Mutational analysis of a nanobody designed against a SnoaL-like domain-containing protein

The target is a SnoaL-like domain-containing protein from Actinomycetes.

Target sequence: MTSTTTVIDRLVEAINAHDLDAIETCFAPGYSVTTPAHPARSFTGRENVRRNWEGILAAHPTVYARAESRVHSGDEIWAEWEYTSDVGEHGQFWFRGVAITVISQGVIESARFYVEPVDTEGSPVRW

Starting nanobody, numbered sequentially rather than by an antibody scheme: QVQLQESGGGLVQPGGSLRLSCAASGTILSDNVVGWYRQAPGKERELVASIFIFGMASYAESVEGRFTISRDNVKNTLYLQMNSLKPEDTAMYYCRDFNSKSWGQGTQVTVSS

Modelled complex:
Amino acid sequence: MTSTTTVIDRLVEAINAHDLDAIETCFAPGYSVTTPAHPARSFTGRENVRRNWEGILAAHPTVYARAESRVHSGDEIWAEWEYTSDVGEHGQFWFRGVAITVISQGVIESARFYVEPVDTEGSPVRW
Amino acid sequence: QVQLQESGGGLVQPGGSLRLSCAASGTILSDNVVGWYRQAPGKERELVASIFIFGMASYAESVEGRFTISRDNVKNTLYLQMNSLKPEDTAMYYCRDFNSKSWGQGTQVTVSS
């Protein structure tokens, strides 16, 4: 098991192929996710992952993802994610952050997300 | 059957603010990716803002920093807070549910001195 291919690799490929079926299969049926900085956003069910990506791809058809700087810790993979789209008629979809995924039986069983929109201009605080 | 109804448009002076609402029935907005489009006279509809299931939002460059998309899951309502309005923001504004591919009827925003 030299495994240069992880479920994270499969997920990145599935997102970049815009393949909703492949995206969904990267997750356990009972998948759960939390967003600790925004705890009210937590959800369960891999079908909601599919619904989220269906909507994202419809709104931003040039979106692609990458997962870099991976660290394995027990059953967890910590990765720096980036999601981006072309700047154009739809505006730019551009987010970066860390996702911590718990892997079991070759699929993502749960995750903790710390993802923020990218701000290159240091936008002032709005009143 | 999914129904989306916008409200809150009107006439406002440059620099002013408006808050648009989109009430939904037949769908649960918090389960879906939803957003706002606008269409100025003689132009194509353009995506203004989207909000995703995790609550992250995306904005067109022309409105970044001035507009804020949000939703109230209890009321099943999507909002667009528009600040520092400019004449080029004049348009019909439409609510969109990207998962059901549904549109609202639109609400007019007119920014003039």

All structures and binding outcomes described here are computed predictions, with no experimental measurement behind them.

Trial 1. The mutations p.Phe54Tyr/p.Met56Tyr alter the binder's CDR2. Phe54 rests against target Val33, Phe43 and Phe113, and its backbone hydrogen-bonds to target Arg41, while Met56 lies on target Phe95 and Val115. With the pair introduced, predicted affinity falls far below that of the starting design. No reliable binding pose emerges. This largely nonpolar patch may have no place for added hydroxyl groups or bulk.

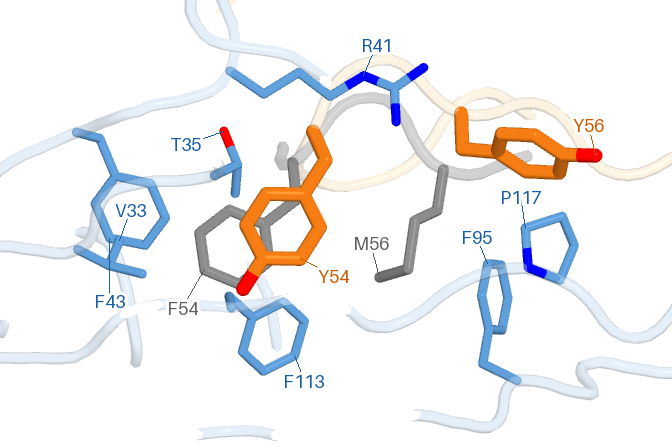
The p.Phe54Tyr/p.Met56Tyr sites near target Val33, Phe43, Phe95 and Phe113, with old side chains in gray, new ones in orange and target residues in blue. Here and below, any dashes link polar atoms that lie close in one sampled model; the discussion ignores those that don't recur across predictions.

Trial 2. In p.Tyr59Ser/p.Phe98Tyr, the binder gives up Tyr59, which grazes target Gly91 and Gln92, and CDR3 Phe98, which covers the target's helical Gly55, Ala58 and Ala59. Introducing these mutations sharply lowers predicted affinity. The variant cannot be placed with confidence. A hydroxyl may be poorly accommodated against those small nonpolar residues, although the serine could also contribute.

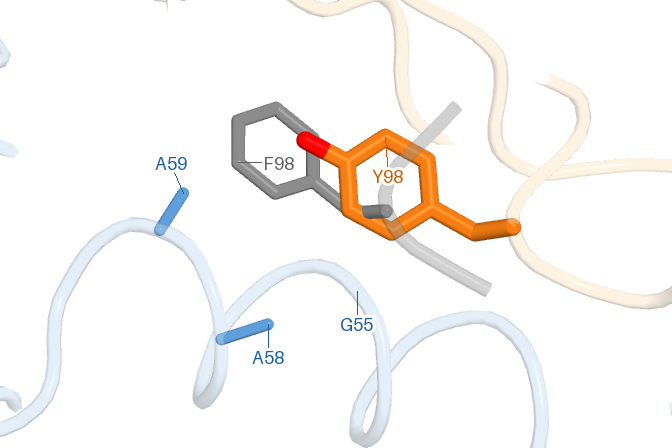
The p.Phe98Tyr site with target Gly55, Ala58 and Ala59.

Trial 3. The pair p.Asp31Tyr/p.Asn99Tyr replaces two polar binder residues. The backbone of CDR1 Asp31 hydrogen-bonds to target Arg51, and CDR3 Asn99 bonds to that arginine's backbone and to target Glu54. Versus the best design so far, the variant is predicted to be a much weaker binder. Its pose is uncertain; plausibly, a large ring cannot reproduce the short polar links of asparagine.

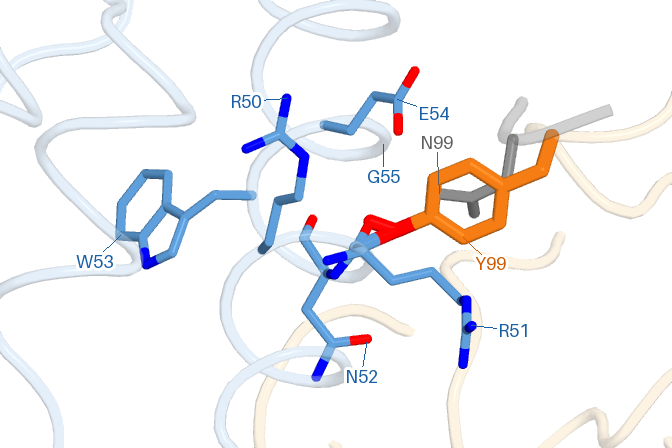
The p.Asn99Tyr site with target Arg51, Glu54 and their neighbors.

Trial 4. The mutations p.Gly55Gln/p.Ala57Trp enlarge two small CDR2 residues. Binder Gly55 hydrogen-bonds through its backbone to target Arg41, and binder Ala57 just reaches target Phe95. The modelled interaction loses strength against the best design so far. No dependable pose is found. The loop may need the backbone freedom of glycine, or may lack room for tryptophan.

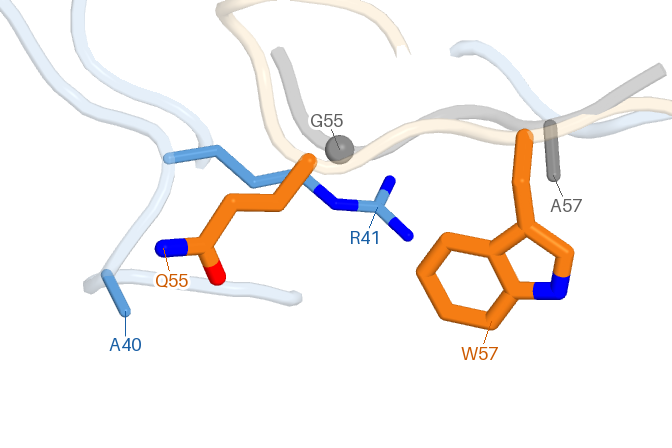
The p.Gly55Gln/p.Ala57Trp sites with target Ala40 and Arg41.

Trial 5. In p.Asn32Arg/p.Asn99Ser, both binder asparagines are hydrogen-bond partners of target Arg51, and Asn99 also engages target Glu54. With these mutations introduced, computed affinity drops steeply. New contacts cannot be assigned reliably. An arginine facing target Arg51 could be repelled, and serine may be too short to span both partners of Asn99.

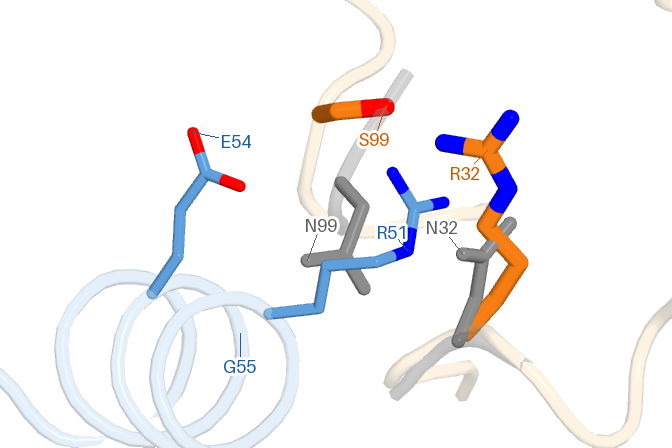
The p.Asn32Arg/p.Asn99Ser variant laid onto the earlier design's pose, with target Arg51, Glu54 and Gly55.

Trial 6. The pair p.Phe52His/p.Phe98Leu replaces binder Phe52, which sits among target Ile56, His60, Phe93 and Phe95, and binder Phe98, on target Gly55, Ala58 and Ala59. Introducing it leaves predicted affinity about the same, and the starting design is retained. The pose shifts: His52 only brushes target His60, while Leu98 meets target Ala58, Ala59 and His90. Binder Leu47, Ser50 and Ile53 gain contacts with target Glu89, His90 and Ile56, respectively. These may offset the loss of binder Val33's contact with target Asn52, and of Ile53's packing on target Arg51 and backbone bond to Asn52.

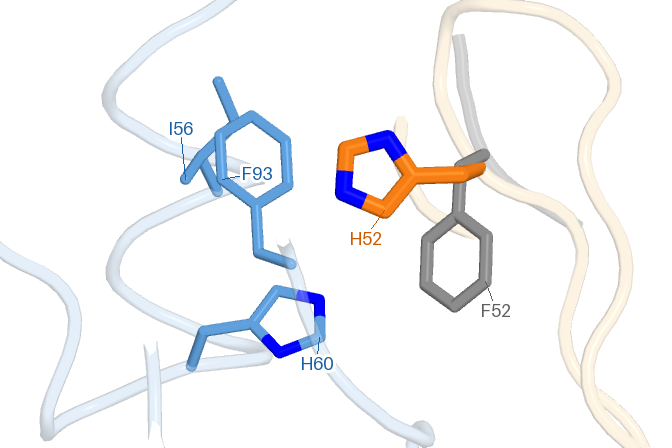
The p.Phe52His site with target Ile56, His60 and Phe93, the old binder laid onto the new pose.

Trial 7. The mutations p.Gly55Leu/p.Ser58Ile put aliphatic side chains at two hydrogen-bonding binder positions. The Gly55 backbone engages target Arg41, and Ser58 engages the backbone of target Gln92. Versus the best design so far, the variant is expected to bind far more weakly. It has no well-defined pose. Isoleucine lacks the serine hydroxyl, and losing glycine may again strain the loop.

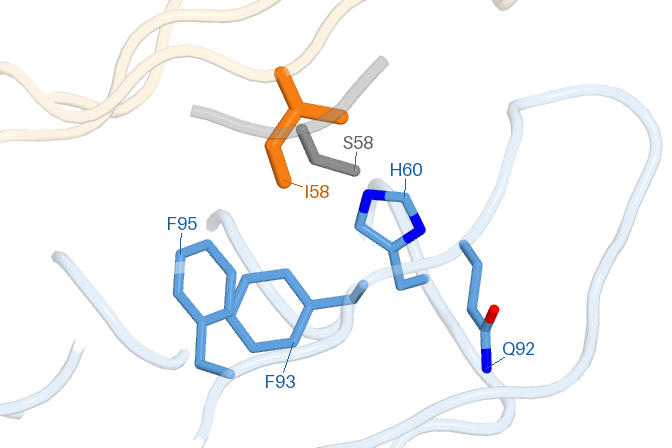
The p.Ser58Ile site with target His60, Gln92, Phe93 and Phe95.

Trial 8. In the binder's CDR1, p.Ile28Thr/p.Asn32Thr changes Ile28, which has no consistent target contact, and Asn32, which hydrogen-bonds to target Arg51. The predicted interaction loses a great deal of strength against the best design so far. The complex is not modelled with confidence. Since only Asn32 engages the target, loss of its amide is the likelier cause.

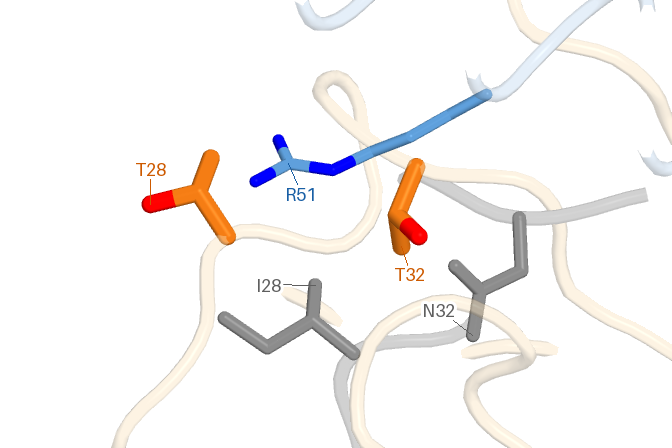
The p.Ile28Thr/p.Asn32Thr sites with target Arg51.

Trial 9. The pair p.Ile53Tyr/p.Tyr59Arg alters CDR2. Binder Ile53 fits against target Phe43, Arg51 and Asn52, with a backbone hydrogen bond to Asn52, whereas binder Tyr59 skims target Gly91 and Gln92. With both introduced, predicted affinity falls heavily. No trustworthy pose remains. Tyrosine may overfill the space that isoleucine occupies, though an effect of the new charge cannot be excluded.

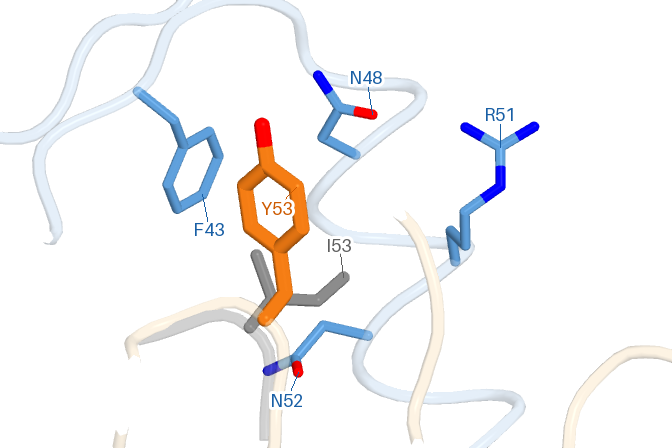
The p.Ile53Tyr site with target Phe43, Asn48, Arg51 and Asn52.

Trial 10. The mutations p.Phe54Leu/p.Met56Leu replace binder Phe54, on target Val33, Phe43 and Phe113, and binder Met56, on target Phe95 and Val115. Introducing them raises predicted affinity, and both are carried forward. The leucines keep all of these packing partners, and Leu54 adds target Ser42, although the backbone bond to target Arg41 disappears. Compact, wholly nonpolar side chains probably fit this patch, formed mostly by strands, better than the original residues or the tyrosines of trial 1. Neither leucine can be credited alone.

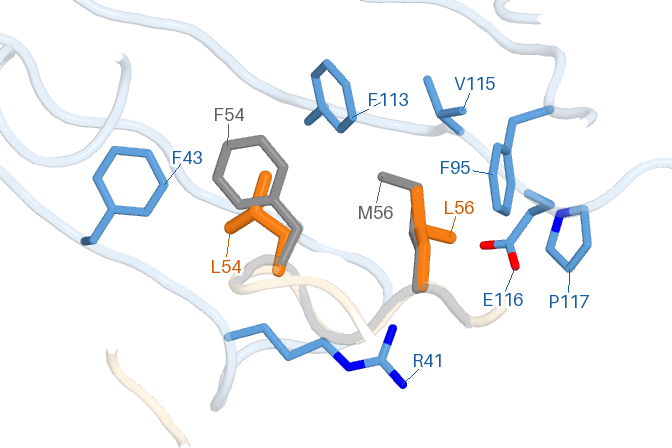
The p.Phe54Leu/p.Met56Leu sites with target Arg41, Phe43, Phe95, Phe113 and Val115.

Trial 11. The pair p.Ser58Asp/p.Tyr59Phe is made in the double-leucine binder. Here Ser58 hydrogen-bonds to target His60 and the Gln92 backbone, and Tyr59 shares a main-chain hydrogen bond with target Gln92. Versus the best design so far, the variant is predicted to be much weaker. Its placement is unreliable. Phenylalanine could still form a main-chain bond, so suspicion falls on a carboxylate close to the target's aromatic residues.

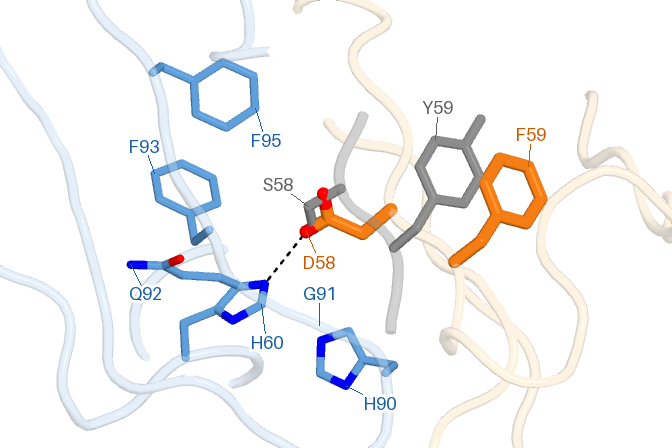
The p.Ser58Asp/p.Tyr59Phe sites with target His60, Gln92, Phe93 and Phe95.

Trial 12. In p.Asp31Asn/p.Phe52Thr, the binder exchanges Asp31, whose backbone bonds to target Arg51, and Phe52, which contacts target Ile56, His60, Phe93 and Phe95. The modelled interaction gains greatly in strength over the best design so far, and both mutations are kept. Asn31 preserves the backbone bond, Thr52 touches only target Ile56 and Phe93, and binder Ser58 loses its bond to the target Gln92 backbone. These reduced contacts do not explain the gain. A smaller residue at binder position 52 might let the loop settle more easily, but removal of the charge at 31 could also matter.

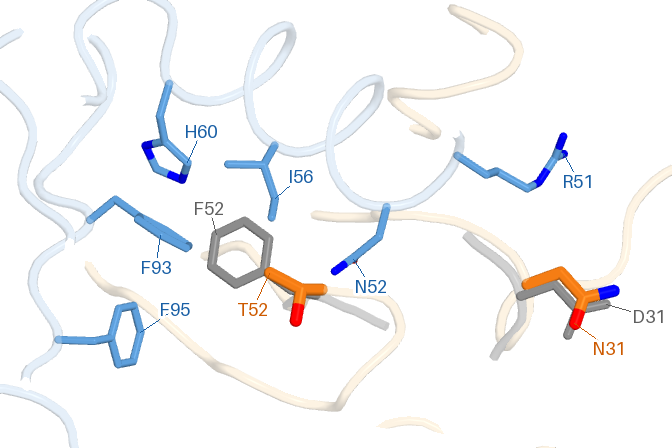
The p.Asp31Asn/p.Phe52Thr sites with target Arg51, Ile56, His60, Phe93 and Phe95.

Trial 13. The mutations p.Leu54Ile/p.Phe98Tyr change binder Leu54, against target Val33, Ser42, Phe43 and Phe113, and binder Phe98, against target Gly55, Ala58 and Ala59. With them introduced, computed affinity falls sharply. Ile54 regains the backbone bond to target Arg41 but leaves Val33 and Ser42, and Tyr98 leaves target Gly55. Binder Ile53 and Ser58 also lose target Phe43 and Phe95, respectively. Looser packing is a likely cause, and p.Phe98Tyr, shared with trial 2, is suspect without being isolated.

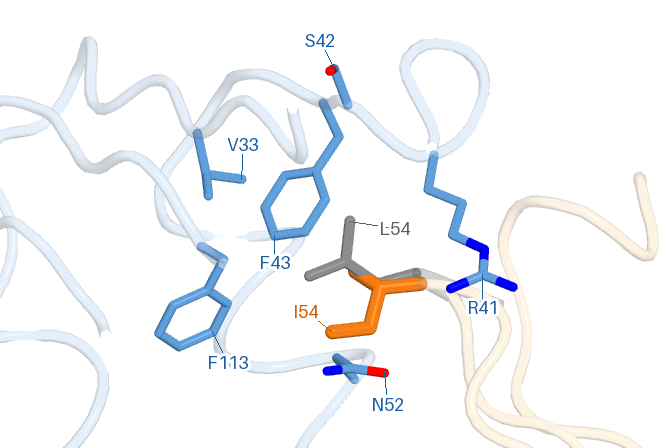
The p.Leu54Ile site with target Val33, Arg41, Ser42, Phe43 and Phe113.

Trial 14. The pair p.Asn31Gln/p.Ser58Asn lengthens two binder side chains. Asn31 bonds through its backbone to target Arg51, while Ser58 now hydrogen-bonds to target His60 and lies against Phe93 and Phe95. Introducing the pair lowers predicted affinity. Gln31 keeps its bond, whereas Asn58 touches target His60 and Phe93 without the hydrogen bond or the Phe95 contact. This suggests that the smaller serine fits the site better.

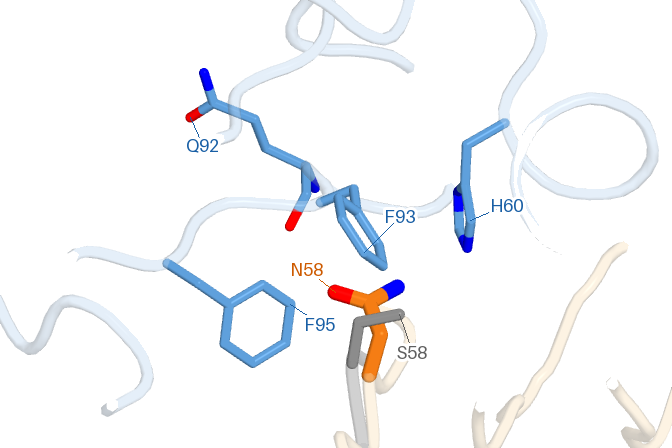
The p.Ser58Asn site with target His60, Gln92, Phe93 and Phe95.

Trial 15. In p.Ser58Asp/p.Asn99Val, the binder residues replaced are Ser58, beside target His60, Phe93 and Phe95, and Asn99, bonded to the target Arg51 backbone. Versus the best design so far, the variant is expected to be a far weaker binder. Asp58 holds target His60 and Phe93 but loses Phe95, and Val99 makes only glancing contact with target Arg51, Glu54 and Gly55. Valine's side chain cannot hydrogen-bond, and partly burying aspartate probably adds a further cost.

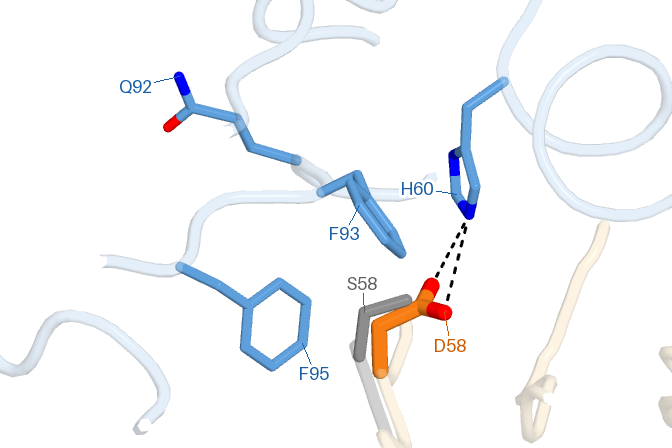
The p.Ser58Asp site with target His60, Gln92, Phe93 and Phe95.

Trial 16. The mutations p.Ile28Thr/p.Ser100Thr affect binder residues in CDR1 and CDR3 that have no persistent contact with the target. The predicted interaction gains strength over the best design so far, and both are carried forward. Neither threonine engages the target steadily, so contacts offer no explanation; an indirect effect on loop shape is possible. The tolerance of Thr28 here supports the inference that p.Asn32Thr drives the loss in trial 8.

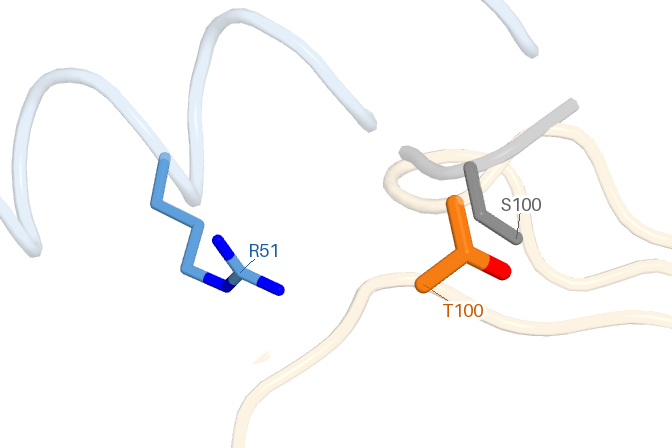
The p.Ser100Thr site with target Arg51.

Trial 17. The pair p.Ser50Lys/p.Ile53Pro replaces binder Ser50, hydrogen-bonded to target His60, and binder Ile53, which contacts target Phe43, Arg51 and Asn52. With it introduced, modelled affinity drops greatly. Lys50 keeps the bond and reaches target Ala59, but Pro53 retains only packing on target Asn52, without the backbone bond. Binder Asn31 gains target Asn48, Leu47 trades target Gln92 for His90, and Ser58 and Phe98 lose target Phe93 and Gly55, respectively. Proline, rigid and lacking a backbone NH, plausibly disrupts this anchor, though lysine's bulk may contribute.

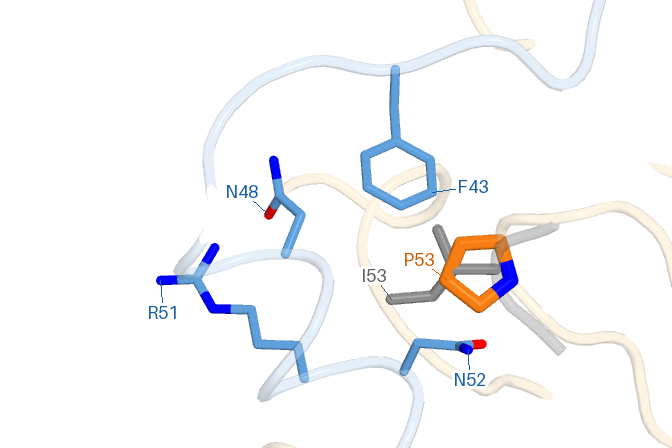
The p.Ile53Pro site with target Phe43, Asn48, Arg51 and Asn52.

Trial 18. The mutations p.Ile53Leu/p.Tyr59Val change binder Ile53, on target Phe43, Arg51 and Asn52, and binder Tyr59, which scarcely reaches target Gln92. Introducing them keeps predicted affinity roughly level, and they are not adopted. Leu53 loses target Arg51 but retains Phe43 and Asn52, including the backbone bond. Val59 stays peripheral, and binder Thr52 loses target Phe93. A similar aliphatic residue appears to preserve what matters at position 53.

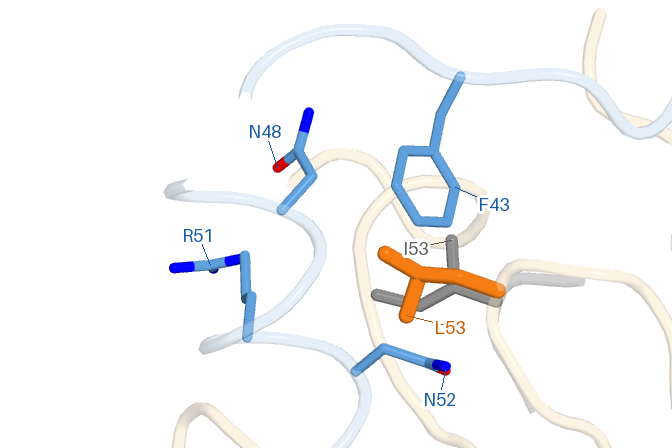
The p.Ile53Leu site with target Phe43, Asn48, Arg51 and Asn52.

Trial 19. In p.Thr52Glu/p.Ser58Asp, acidic residues replace binder Thr52, against target Ile56 and Phe93, and binder Ser58, now against target Gln92, Phe93 and Phe95. Versus the best design so far, the variant is predicted to bind much more weakly. No credible pose is obtained. Two carboxylates would probably be costly to strip of water on this hydrophobic surface, and might repel each other.

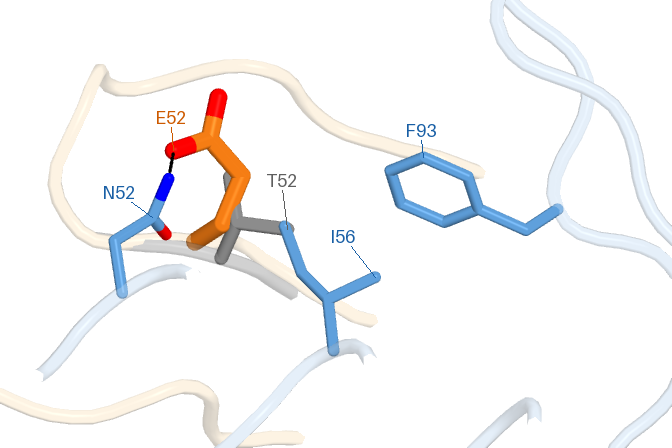
The p.Thr52Glu site with target Asn52, Ile56 and Phe93.

The best design overall is that of trial 16, which is predicted to bind far better than the starting nanobody and has a confidently modelled interface. It carries p.Ile28Thr/p.Asp31Asn/p.Phe52Thr/p.Phe54Leu/p.Met56Leu/p.Ser100Thr, accumulated in trials 10, 12 and 16.

Final sequence: QVQLQESGGGLVQPGGSLRLSCAASGTTLSNNVVGWYRQAPGKERELVASITILGLASYAESVEGRFTISRDNVKNTLYLQMNSLKPEDTAMYYCRDFNTKSWGQGTQVTVSS

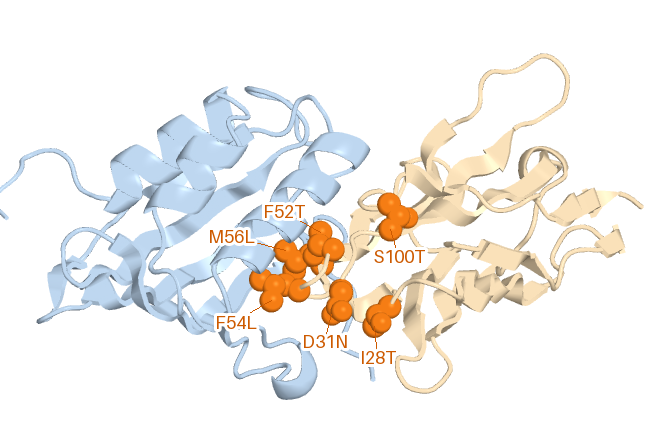
The whole final complex, with the target in pale blue, the binder in pale orange and side chains that differ from the start as orange spheres.

The predictions favor a binder whose CDR2 meets the target's hydrophobic surface with compact, uncharged side chains, although every mutation is tested in a pair and preferences at single positions remain inferences. Leucines at binder positions 54 and 56 cover target Val33, Phe43, Phe95, Phe113 and Val115. Isoleucine or leucine at 53 packs against target Phe43 and keeps a backbone bond to Asn52, while threonine at 52 and serine at 58 fit beside target Phe93. Around this core, the favored binder offers Asn31, Asn32 and Asn99 as hydrogen-bond partners for target Arg51, Ser50 for target His60, framework Leu47 against target Gln92, and a nonpolar residue at 98 over target Ala58 and Ala59. Threonines at 28 and 100 are favored together despite lacking steady contacts.

The predictions disfavor variants that put tyrosine at binder positions 31, 53, 54, 56, 98 or 99, acidic residues at 52 or 58, larger residues at 55 or 58, or proline at 53 together with lysine at 50. They likewise disfavor those that give up the binder's asparagine at 32 or 99.